# Nanobody design against a Cellvibrio TIGR04219 family outer membrane beta-barrel protein

Target sequence: MKLLSPLVTRSLGAMSLIIASHASADTIFGIYAGAGSWQSEYSGSAGDPSASMDELGFDKNNNTFYYVALEHPIPLIPNIKLQQNDISSRQTGTLTSDFILNNESFGPGSIATDFDLSYTDAVLYYEILDNWLNLDLGITVRKYSGELQARADARTDTVDVDVTLPLGYARFQFDLPLTGFSAGVEANIIKYKDNSVSDYSAKISYMFDSALDLGLEVGYKTASIKIDEDDVITDIRLKGPYAAAIFHF

Starting nanobody, numbered sequentially along the chain: EVQLVESGGGLVEAGGSLRLSCVASGLTLSDYSMAWFRQVPGQEREFVSHISTAGWGKYYADSVKGRFTISRDNAKNAMYLQMNELKPDDTAVYYCAAAPKTRKNSKLPENYKFWGQGTQVTVSS

This is the structural model for those sequences.
Amino acid sequence: MKLLSPLVTRSLGAMSLIIASHASADTIFGIYAGAGSWQSEYSGSAGDPSASMDELGFDKNNNTFYYVALEHPIPLIPNIKLQQNDISSRQTGTLTSDFILNNESFGPGSIATDFDLSYTDAVLYYEILDNWLNLDLGITVRKYSGELQARADARTDTVDVDVTLPLGYARFQFDLPLTGFSAGVEANIIKYKDNSVSDYSAKISYMFDSALDLGLEVGYKTASIKIDEDDVITDIRLKGPYAAAIFHF
Amino acid sequence: EVQLVESGGGLVEAGGSLRLSCVASGLTLSDYSMAWFRQVPGQEREFVSHISTAGWGKYYADSVKGRFTISRDNAKNAMYLQMNELKPDDTAVYYCAAAPKTRKNSKLPENYKFWGQGTQVTVSS
């Protein structure tokens, strides 16, 4: 049934949006929306004793994301972007040696895994530069609500991923004047003790000059998740191209 | 002297909620993983929930998954258990426990070095 009270444990299912057609928000408000797909390639390892992501059967996977952003001219109140990243994969692999995800040992042989590293971001940021060059700085509050599971025969080993992290946020973007094109980079990062989570992207976008207020964005994204907690060790990286549709207002 | 002190127990009607607290003195909890166990008289201690040293990993017994939430606040040297949708079967003495960072099975009581005195939770039907 439902886990905890809706107000305490609910994942924010909101979309976060990035629209590249304006160097600055409207004097009142700018509302942006976007949705896209990221074809990521997994690498790294999980567990201790570890198994590589290749050995667990992870290779390329498509991840869906969507966002909504509100930008406004009020200088003391930050802008906000809400983004959902659906990152999950279920795979079957073949172990060549012992593997422990958390508490259960799995020997060589067939293994099934279900990794759900989906997260919701609330990005709170200020526009430091807002002309042909856009520089946004802020923080991302990231909520992971998923699990990592390994299964073989009658044995199951599970790690619940239920954590809220503050990440440093930066976005740098260059708008090509009179063309509708933009290019930029965006990053989130946190390090705490032996753990780190980061993602970086580089992108090019174009807003069509029409009544549709439609745009396209393509880019390349890298994400790294390094966990060294008592019972759990992971060092997972995802990287690959993405494409998104962008809507303004 | 190392001391773990639980609080927040009590009597509650079925479907209700309680929040348990465990405050430590004599040790720095940020160097320890933490867990909640519960015990009905005449029974062995039962694993309820575990939280890793940094708090990024959390585990729950199947019987409480989705209803209980474990958390920690290392600045206050404390750990918490939010218990929602309580059932009469949740009636027990709840203990907090701490262990140094290790790769040992977190569900086993013998892997925990420090223990609190317990707090009673009673759920009326």

All structures and binding effects here were computed, not measured, and may be mistaken.

## Tyrosine in place of Trp56

With tyrosine in place of Trp56, in the binder's CDR2, the variant ranked worse than the starting design. The tryptophan had rested against target Val163, Leu165, Asn195, Ser196, Val197, Ile227 and Glu229. The variant could not be placed reliably, perhaps because the smaller ring covered too little of that patch in this design.

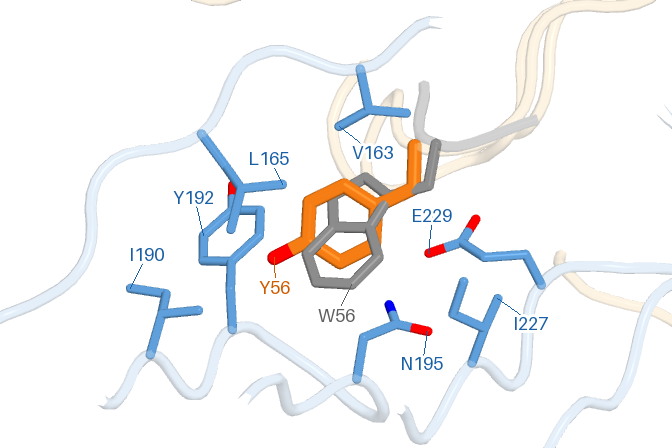
Tyrosine (orange) in place of Trp56 (gray), with target residues in blue, including Val163, Leu165 and Ile227. These views use one predicted model apiece and draw its polar contacts as dashes; the text counts only contacts that most of the models share.

## Phenylalanine in place of Gly57

Computed binding went up with phenylalanine in place of Gly57 in CDR2. Glycine had only grazed target Asp160, whereas the ring lay against Ile227, Glu229 and Val232, probably burying hydrophobic strand surface that had gone unused. Binder Trp56 also gained contact with target Tyr192, though a few contacts elsewhere lapsed. This variant became the current lead.

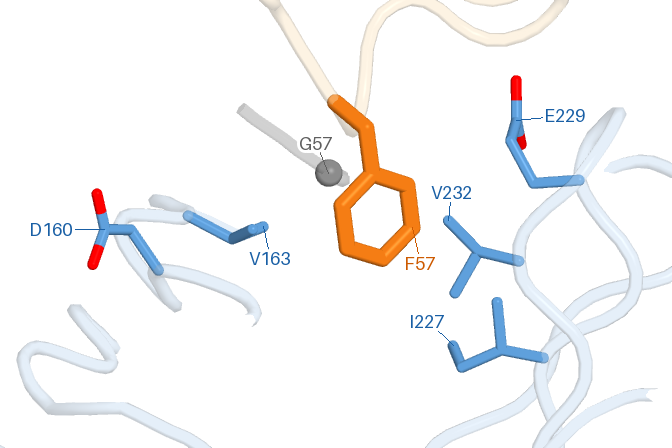
Phenylalanine in place of Gly57, with target Asp160, Ile227, Glu229 and Val232.

## Histidine in place of Phe57

Histidine in place of Phe57 was predicted to weaken binding. Of the phenylalanine's partners it kept only target Val232, and binder Thr53 lost its backbone hydrogen bond to Glu229. A smaller, more polar ring seemed a poorer match for this surface, and Phe57 stayed.

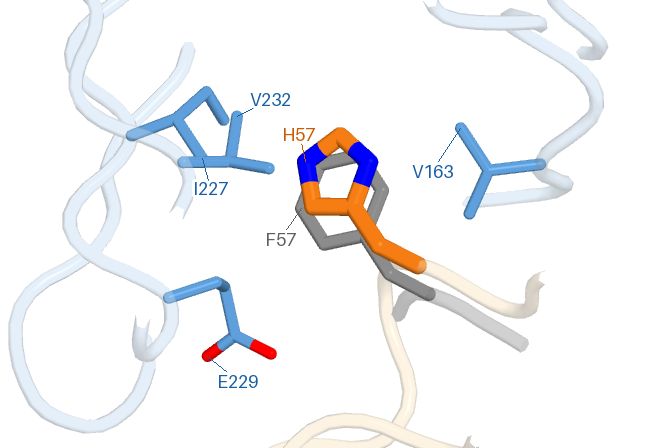
Histidine in place of Phe57, with target Ile227, Glu229 and Val232.

## Tryptophan in place of Tyr59

Tryptophan in place of Tyr59 in CDR2 left computed binding about level. Tyrosine had just brushed target Asp231 and Val232, while the larger ring packed against both and reached Asn102. The extra contact brought no evident benefit, so the substitution was not kept.

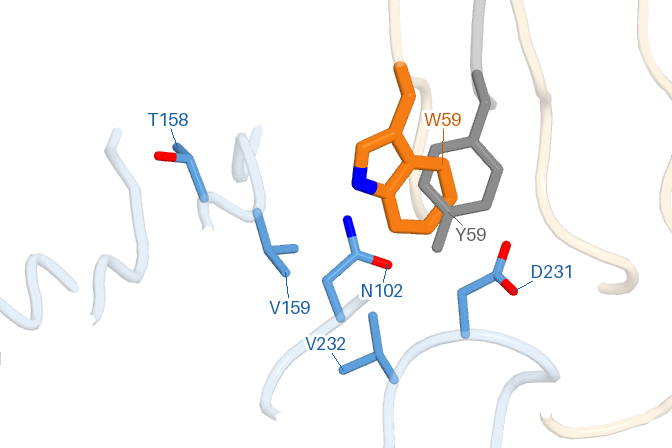
Tryptophan in place of Tyr59, with target Asn102, Asp231 and Val232.

## Glutamate in place of Lys101

The variant with glutamate in place of Lys101, in CDR3, was predicted to bind more weakly. Lysine had formed salt bridges with target Asp194 and Asp228 and a hydrogen bond to the Asp228 backbone. No dependable pose emerged with glutamate, whose negative charge was probably repelled by this acidic stretch. Lys101 remained.

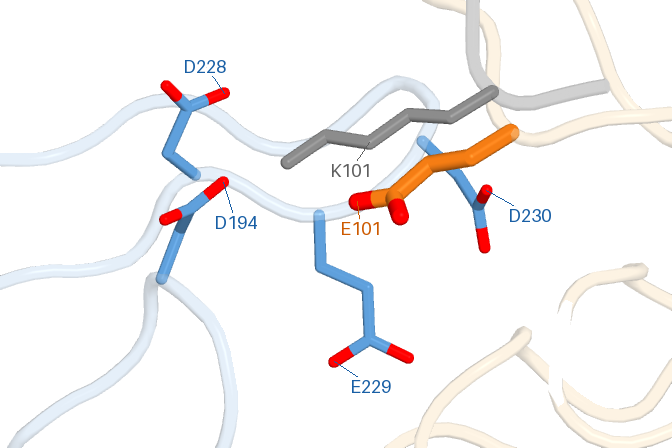
Glutamate in place of Lys101, with target Asp194, Asp228, Glu229 and Asp230.

## Phenylalanine in place of Lys104

Phenylalanine in place of Lys104 in CDR3 ranked worse than the current lead. Lysine had scarcely reached target Asp231, and the ring only skimmed Asp231 and Asn103. Elsewhere, binder Phe57 gained target Val159 while binder Trp56 lost Tyr192. These contacts did not clearly explain the result, though removing a positive charge near an acidic surface may have mattered.

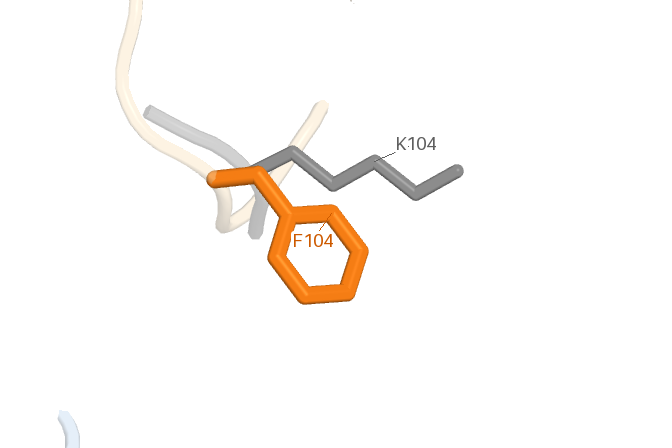
Phenylalanine in place of Lys104, with the old binder overlaid on the new pose and no target residue near enough to draw.

## Asparagine in place of Trp56

Computed binding went down sharply with asparagine in place of Trp56. In the current lead, tryptophan had covered target Leu165, Ile190, Tyr192, Asn195, Val197 and Ile227. The variant found no convincing pose, presumably because a short polar amide could not replace a ring on this largely hydrophobic patch.

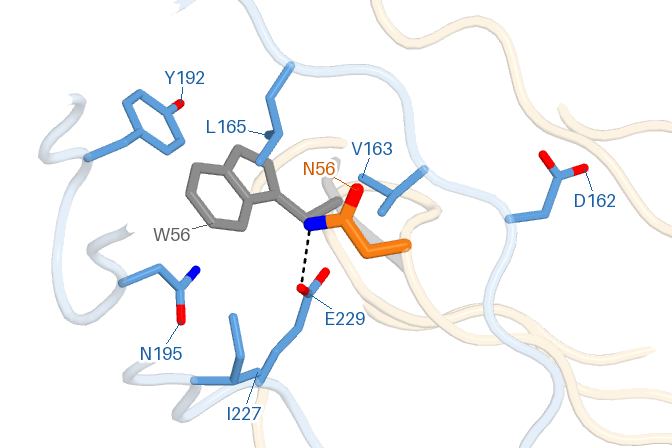
Asparagine in place of Trp56, with target Leu165, Tyr192, Asn195 and Ile227.

## Threonine in place of Ser52 and tyrosine in place of Trp56

With threonine in place of Ser52 and tyrosine in place of Trp56, both in CDR2, the variant was predicted to bind far more tightly and became the current lead. Threonine kept serine's hydrogen bond and packing with target Glu229 and added contact with Asp230. Tyr56 left the tryptophan's patch around Leu165 and Tyr192, settling against Val163 and Glu229. Its backbone hydrogen-bonded to Glu229 and to the Asp162 backbone.

The pose shifted as well. Binder Lys58 paired backbone to backbone with target Asp160, and binder Phe57 reached Val159 and Val161. The binder gave up hydrogen bonds from Ser30 to Lys193 and from Thr53 to Glu229, along with Ala54's packing on Tyr192.

CDR2 now ran along the target strand much like an added strand of the sheet, a plausible source of the gain. Neither substitution could be credited alone. Tyr56 had ranked worse without Thr52 and Phe57, so its value apparently depended on its neighbours.

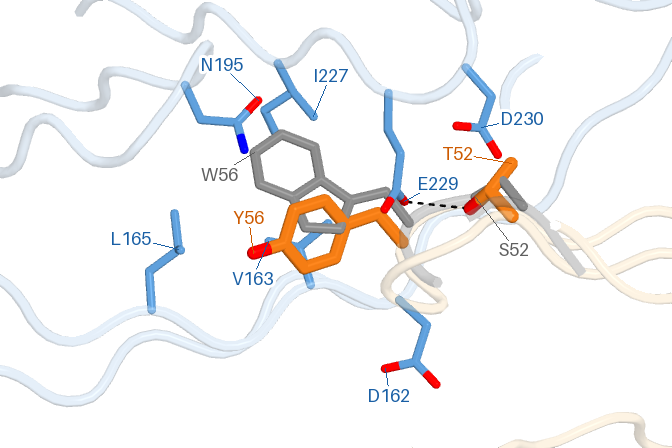
Threonine in place of Ser52 and tyrosine in place of Trp56, with the old binder overlaid on the new pose, beside target Asp162, Val163, Glu229 and Asp230.

## Serine in place of Thr102

Serine in place of Thr102 in CDR3 made little difference to the ranking. Threonine had held no lasting contact with the target, and serine only brushed Asp230 and Asp231. The position seemed peripheral, and the current lead stood.

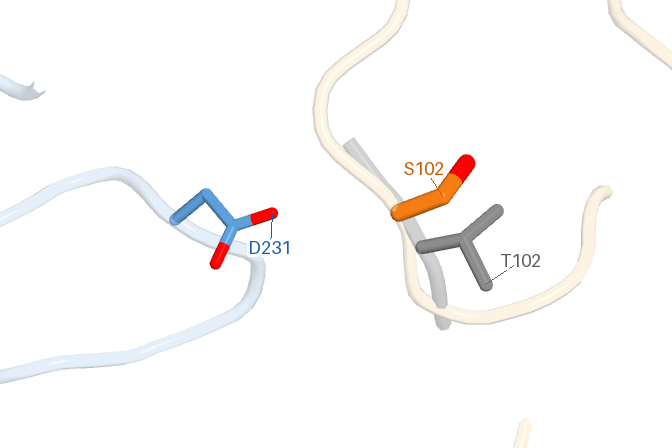
Serine in place of Thr102, with target Asp231.

## Arginine in place of Lys101

Predicted binding held steady with arginine in place of Lys101. In the shifted pose, lysine had hardly met target Asp230, whereas arginine packed against it and formed a salt bridge. An exposed ion pair competes with water and may add little, which could explain the tie. Lysine was retained.

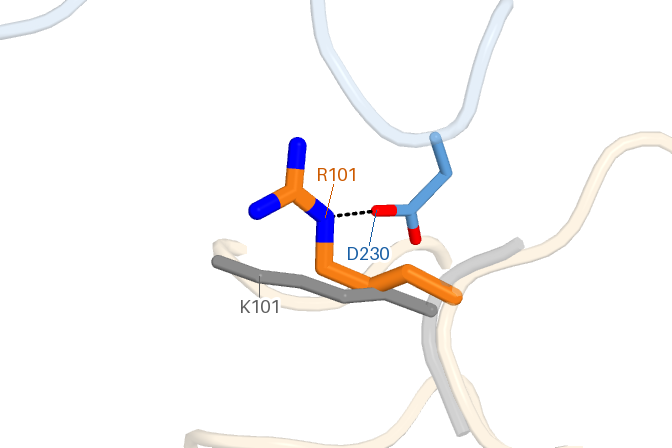
Arginine in place of Lys101, with target Asp230.

## Valine in place of Thr53

Valine in place of Thr53 in CDR2 ranked far worse. Threonine had hydrogen-bonded to target Asp230 through both side chain and backbone. Valine, similar in shape but lacking the hydroxyl, made only glancing contact with Glu229 and Asp230.

Binder Tyr56 and Lys58 also lost their backbone hydrogen bonds, while binder Ser30, Asp31 and Ala54 engaged target Lys193 or Tyr192, partly recalling the earlier pose. The hydroxyl therefore appeared to help hold CDR2 in register.

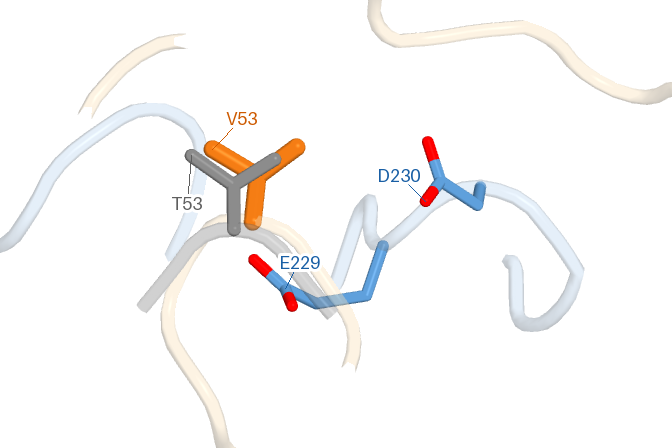
Valine in place of Thr53, with the old binder overlaid on the new pose, beside target Glu229 and Asp230.

## Threonine in place of Ser106

The variant with threonine in place of Ser106, in CDR3, ranked about even with the current lead. Both residues hydrogen-bonded to target Asn103 through backbone and side chain, so the shared hydroxyl probably sufficed. Binder Tyr59 traded target Thr158 for Asn102 and Asn103. The substitution was not carried forward.

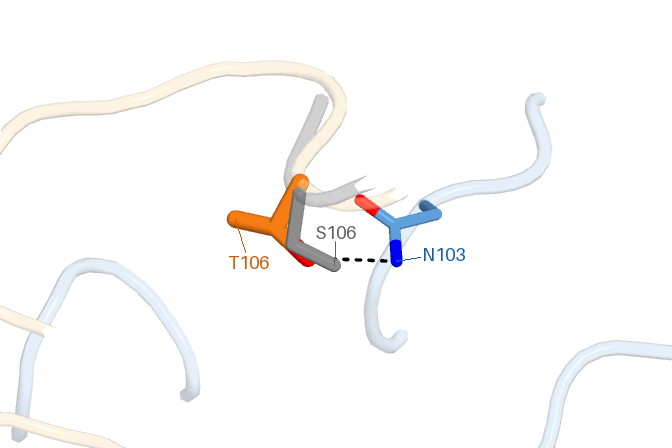
Threonine in place of Ser106, with target Asn103.

## Lysine in place of Tyr56

Lysine in place of Tyr56 was predicted to weaken binding greatly. Tyrosine had packed against target Val163 and Glu229 while its backbone bonded to Asp162 and Glu229. With lysine, the binder's placement became uncertain. Despite the nearby acids, a flexible charged chain apparently could not stand in for the ring.

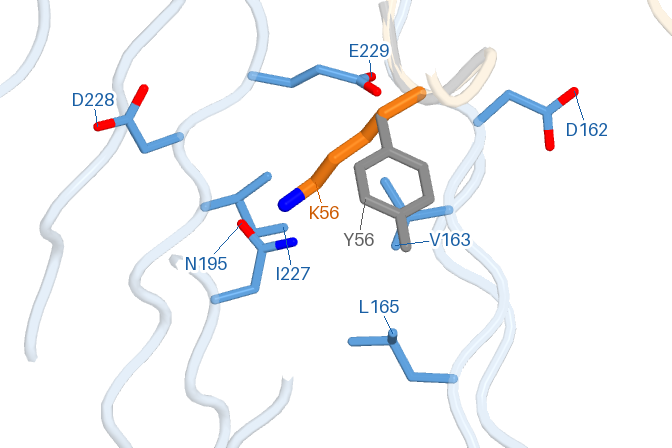
Lysine in place of Tyr56, with the variant overlaid on the earlier pose, beside target Asp162, Val163 and Glu229.

## Lysine in place of Ala54 and glutamine in place of Asn105

Computed binding went down steeply with lysine in place of Ala54 in CDR2 and glutamine in place of Asn105 in CDR3. Lysine kept alanine's backbone hydrogen bond to target Glu229 and added packing there. Glutamine hydrogen-bonded to target Asn103, against which asparagine had simply rested. Binder Tyr59 moved from target Thr158 to Asn102 and Val159. The contacts did not account for the drop, and neither substitution could be singled out.

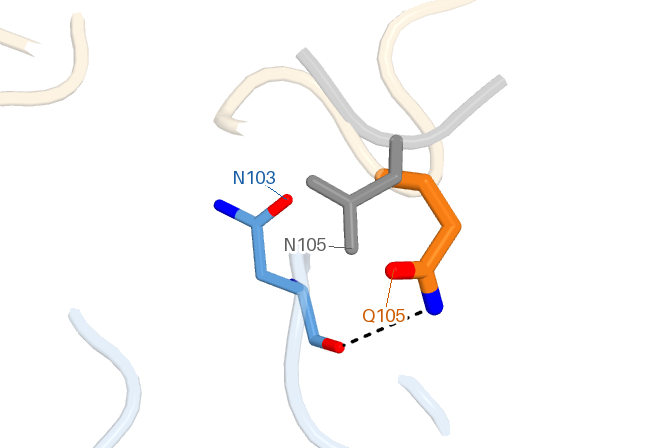
Glutamine in place of Asn105, with target Asn103.

## Alanine in place of Gly55

With alanine in place of Gly55 in CDR2, the variant was predicted to bind much more weakly. Both residues made only faint contact with target Asp162 and Glu229, leaving the cause unclear. Glycine allows backbone angles that strain other residues, and the loop may have needed that freedom.

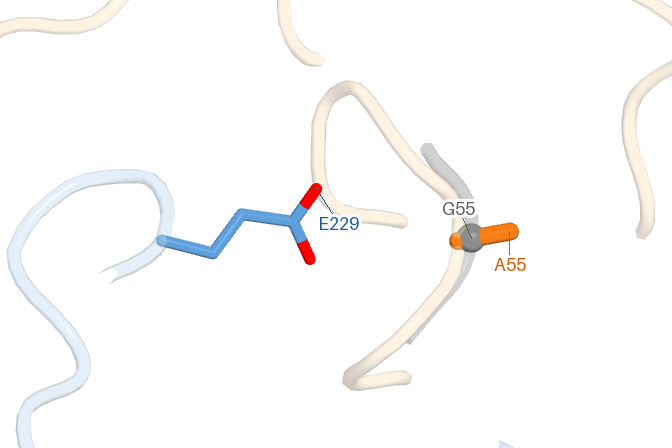
Alanine in place of Gly55, with target Glu229.

## Threonine in place of Tyr59

Threonine in place of Tyr59 was predicted to strengthen binding, and this variant became the current lead. Tyrosine had leaned on target Thr158, whereas threonine hydrogen-bonded to Asn102. A salt bridge between binder Lys107 and target Glu104 was lost. Since tryptophan had added nothing here in the earlier pose, a well-placed small polar group probably mattered more than bulk.

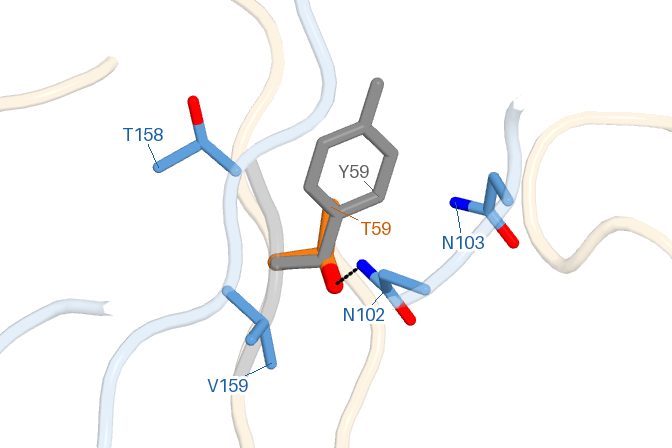
Threonine in place of Tyr59, with target Asn102, Asn103, Thr158 and Val159.

## The final design and what the predictions favored

The best design overall carried Thr52, Tyr56, Phe57 and Thr59. It ranked far better than the start, and its interface was predicted with confidence.

Final sequence: EVQLVESGGGLVEAGGSLRLSCVASGLTLSDYSMAWFRQVPGQEREFVSHITTAGYFKTYADSVKGRFTISRDNAKNAMYLQMNELKPDDTAVYYCAAAPKTRKNSKLPENYKFWGQGTQVTVSS

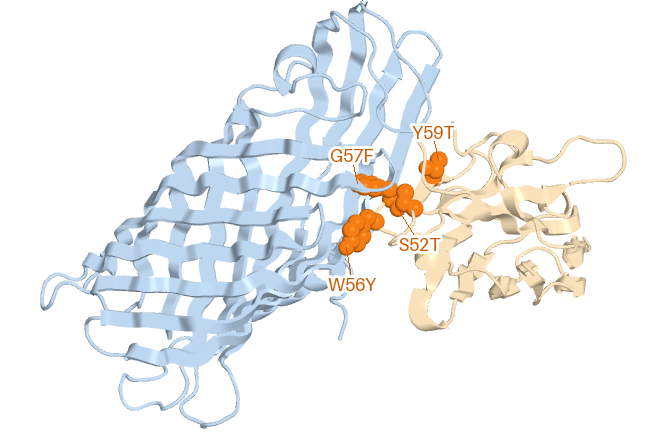
The final complex, with the target pale blue, the binder pale orange and the substituted side chains as orange spheres.

The predictions favored an interface carried by CDR2, with the backbones of binder Tyr56 and Lys58 paired to target Asp162 and Asp160. Phenylalanine suited position 57, covering target Val159, Val161, Ile227 and Val232. Position 56 did best with an aromatic ring: tryptophan in the original pose, or tyrosine when accompanied by Thr52 and Phe57.

Small hydroxyl side chains supplied the polar anchors, with binder Thr52, Thr53, Thr59 and Ser106 bonding to target Glu229, Asp230, Asn102 and Asn103, respectively. Basic residues complemented the acidic surroundings: binder Lys58 met Asp162, framework Lys65 met Glu147 and Asp160, and Arg103 met Asp48 and Asp231.

The predictions argued most strongly against replacing Gly55 with even alanine, removing the Thr53 hydroxyl, putting asparagine or lysine at 56, or combining Lys54 with Gln105. Histidine at 57, glutamate at 101 and phenylalanine at 104 were also disfavored. Extra contacts alone, as with Trp59 or Arg101, did not raise computed binding.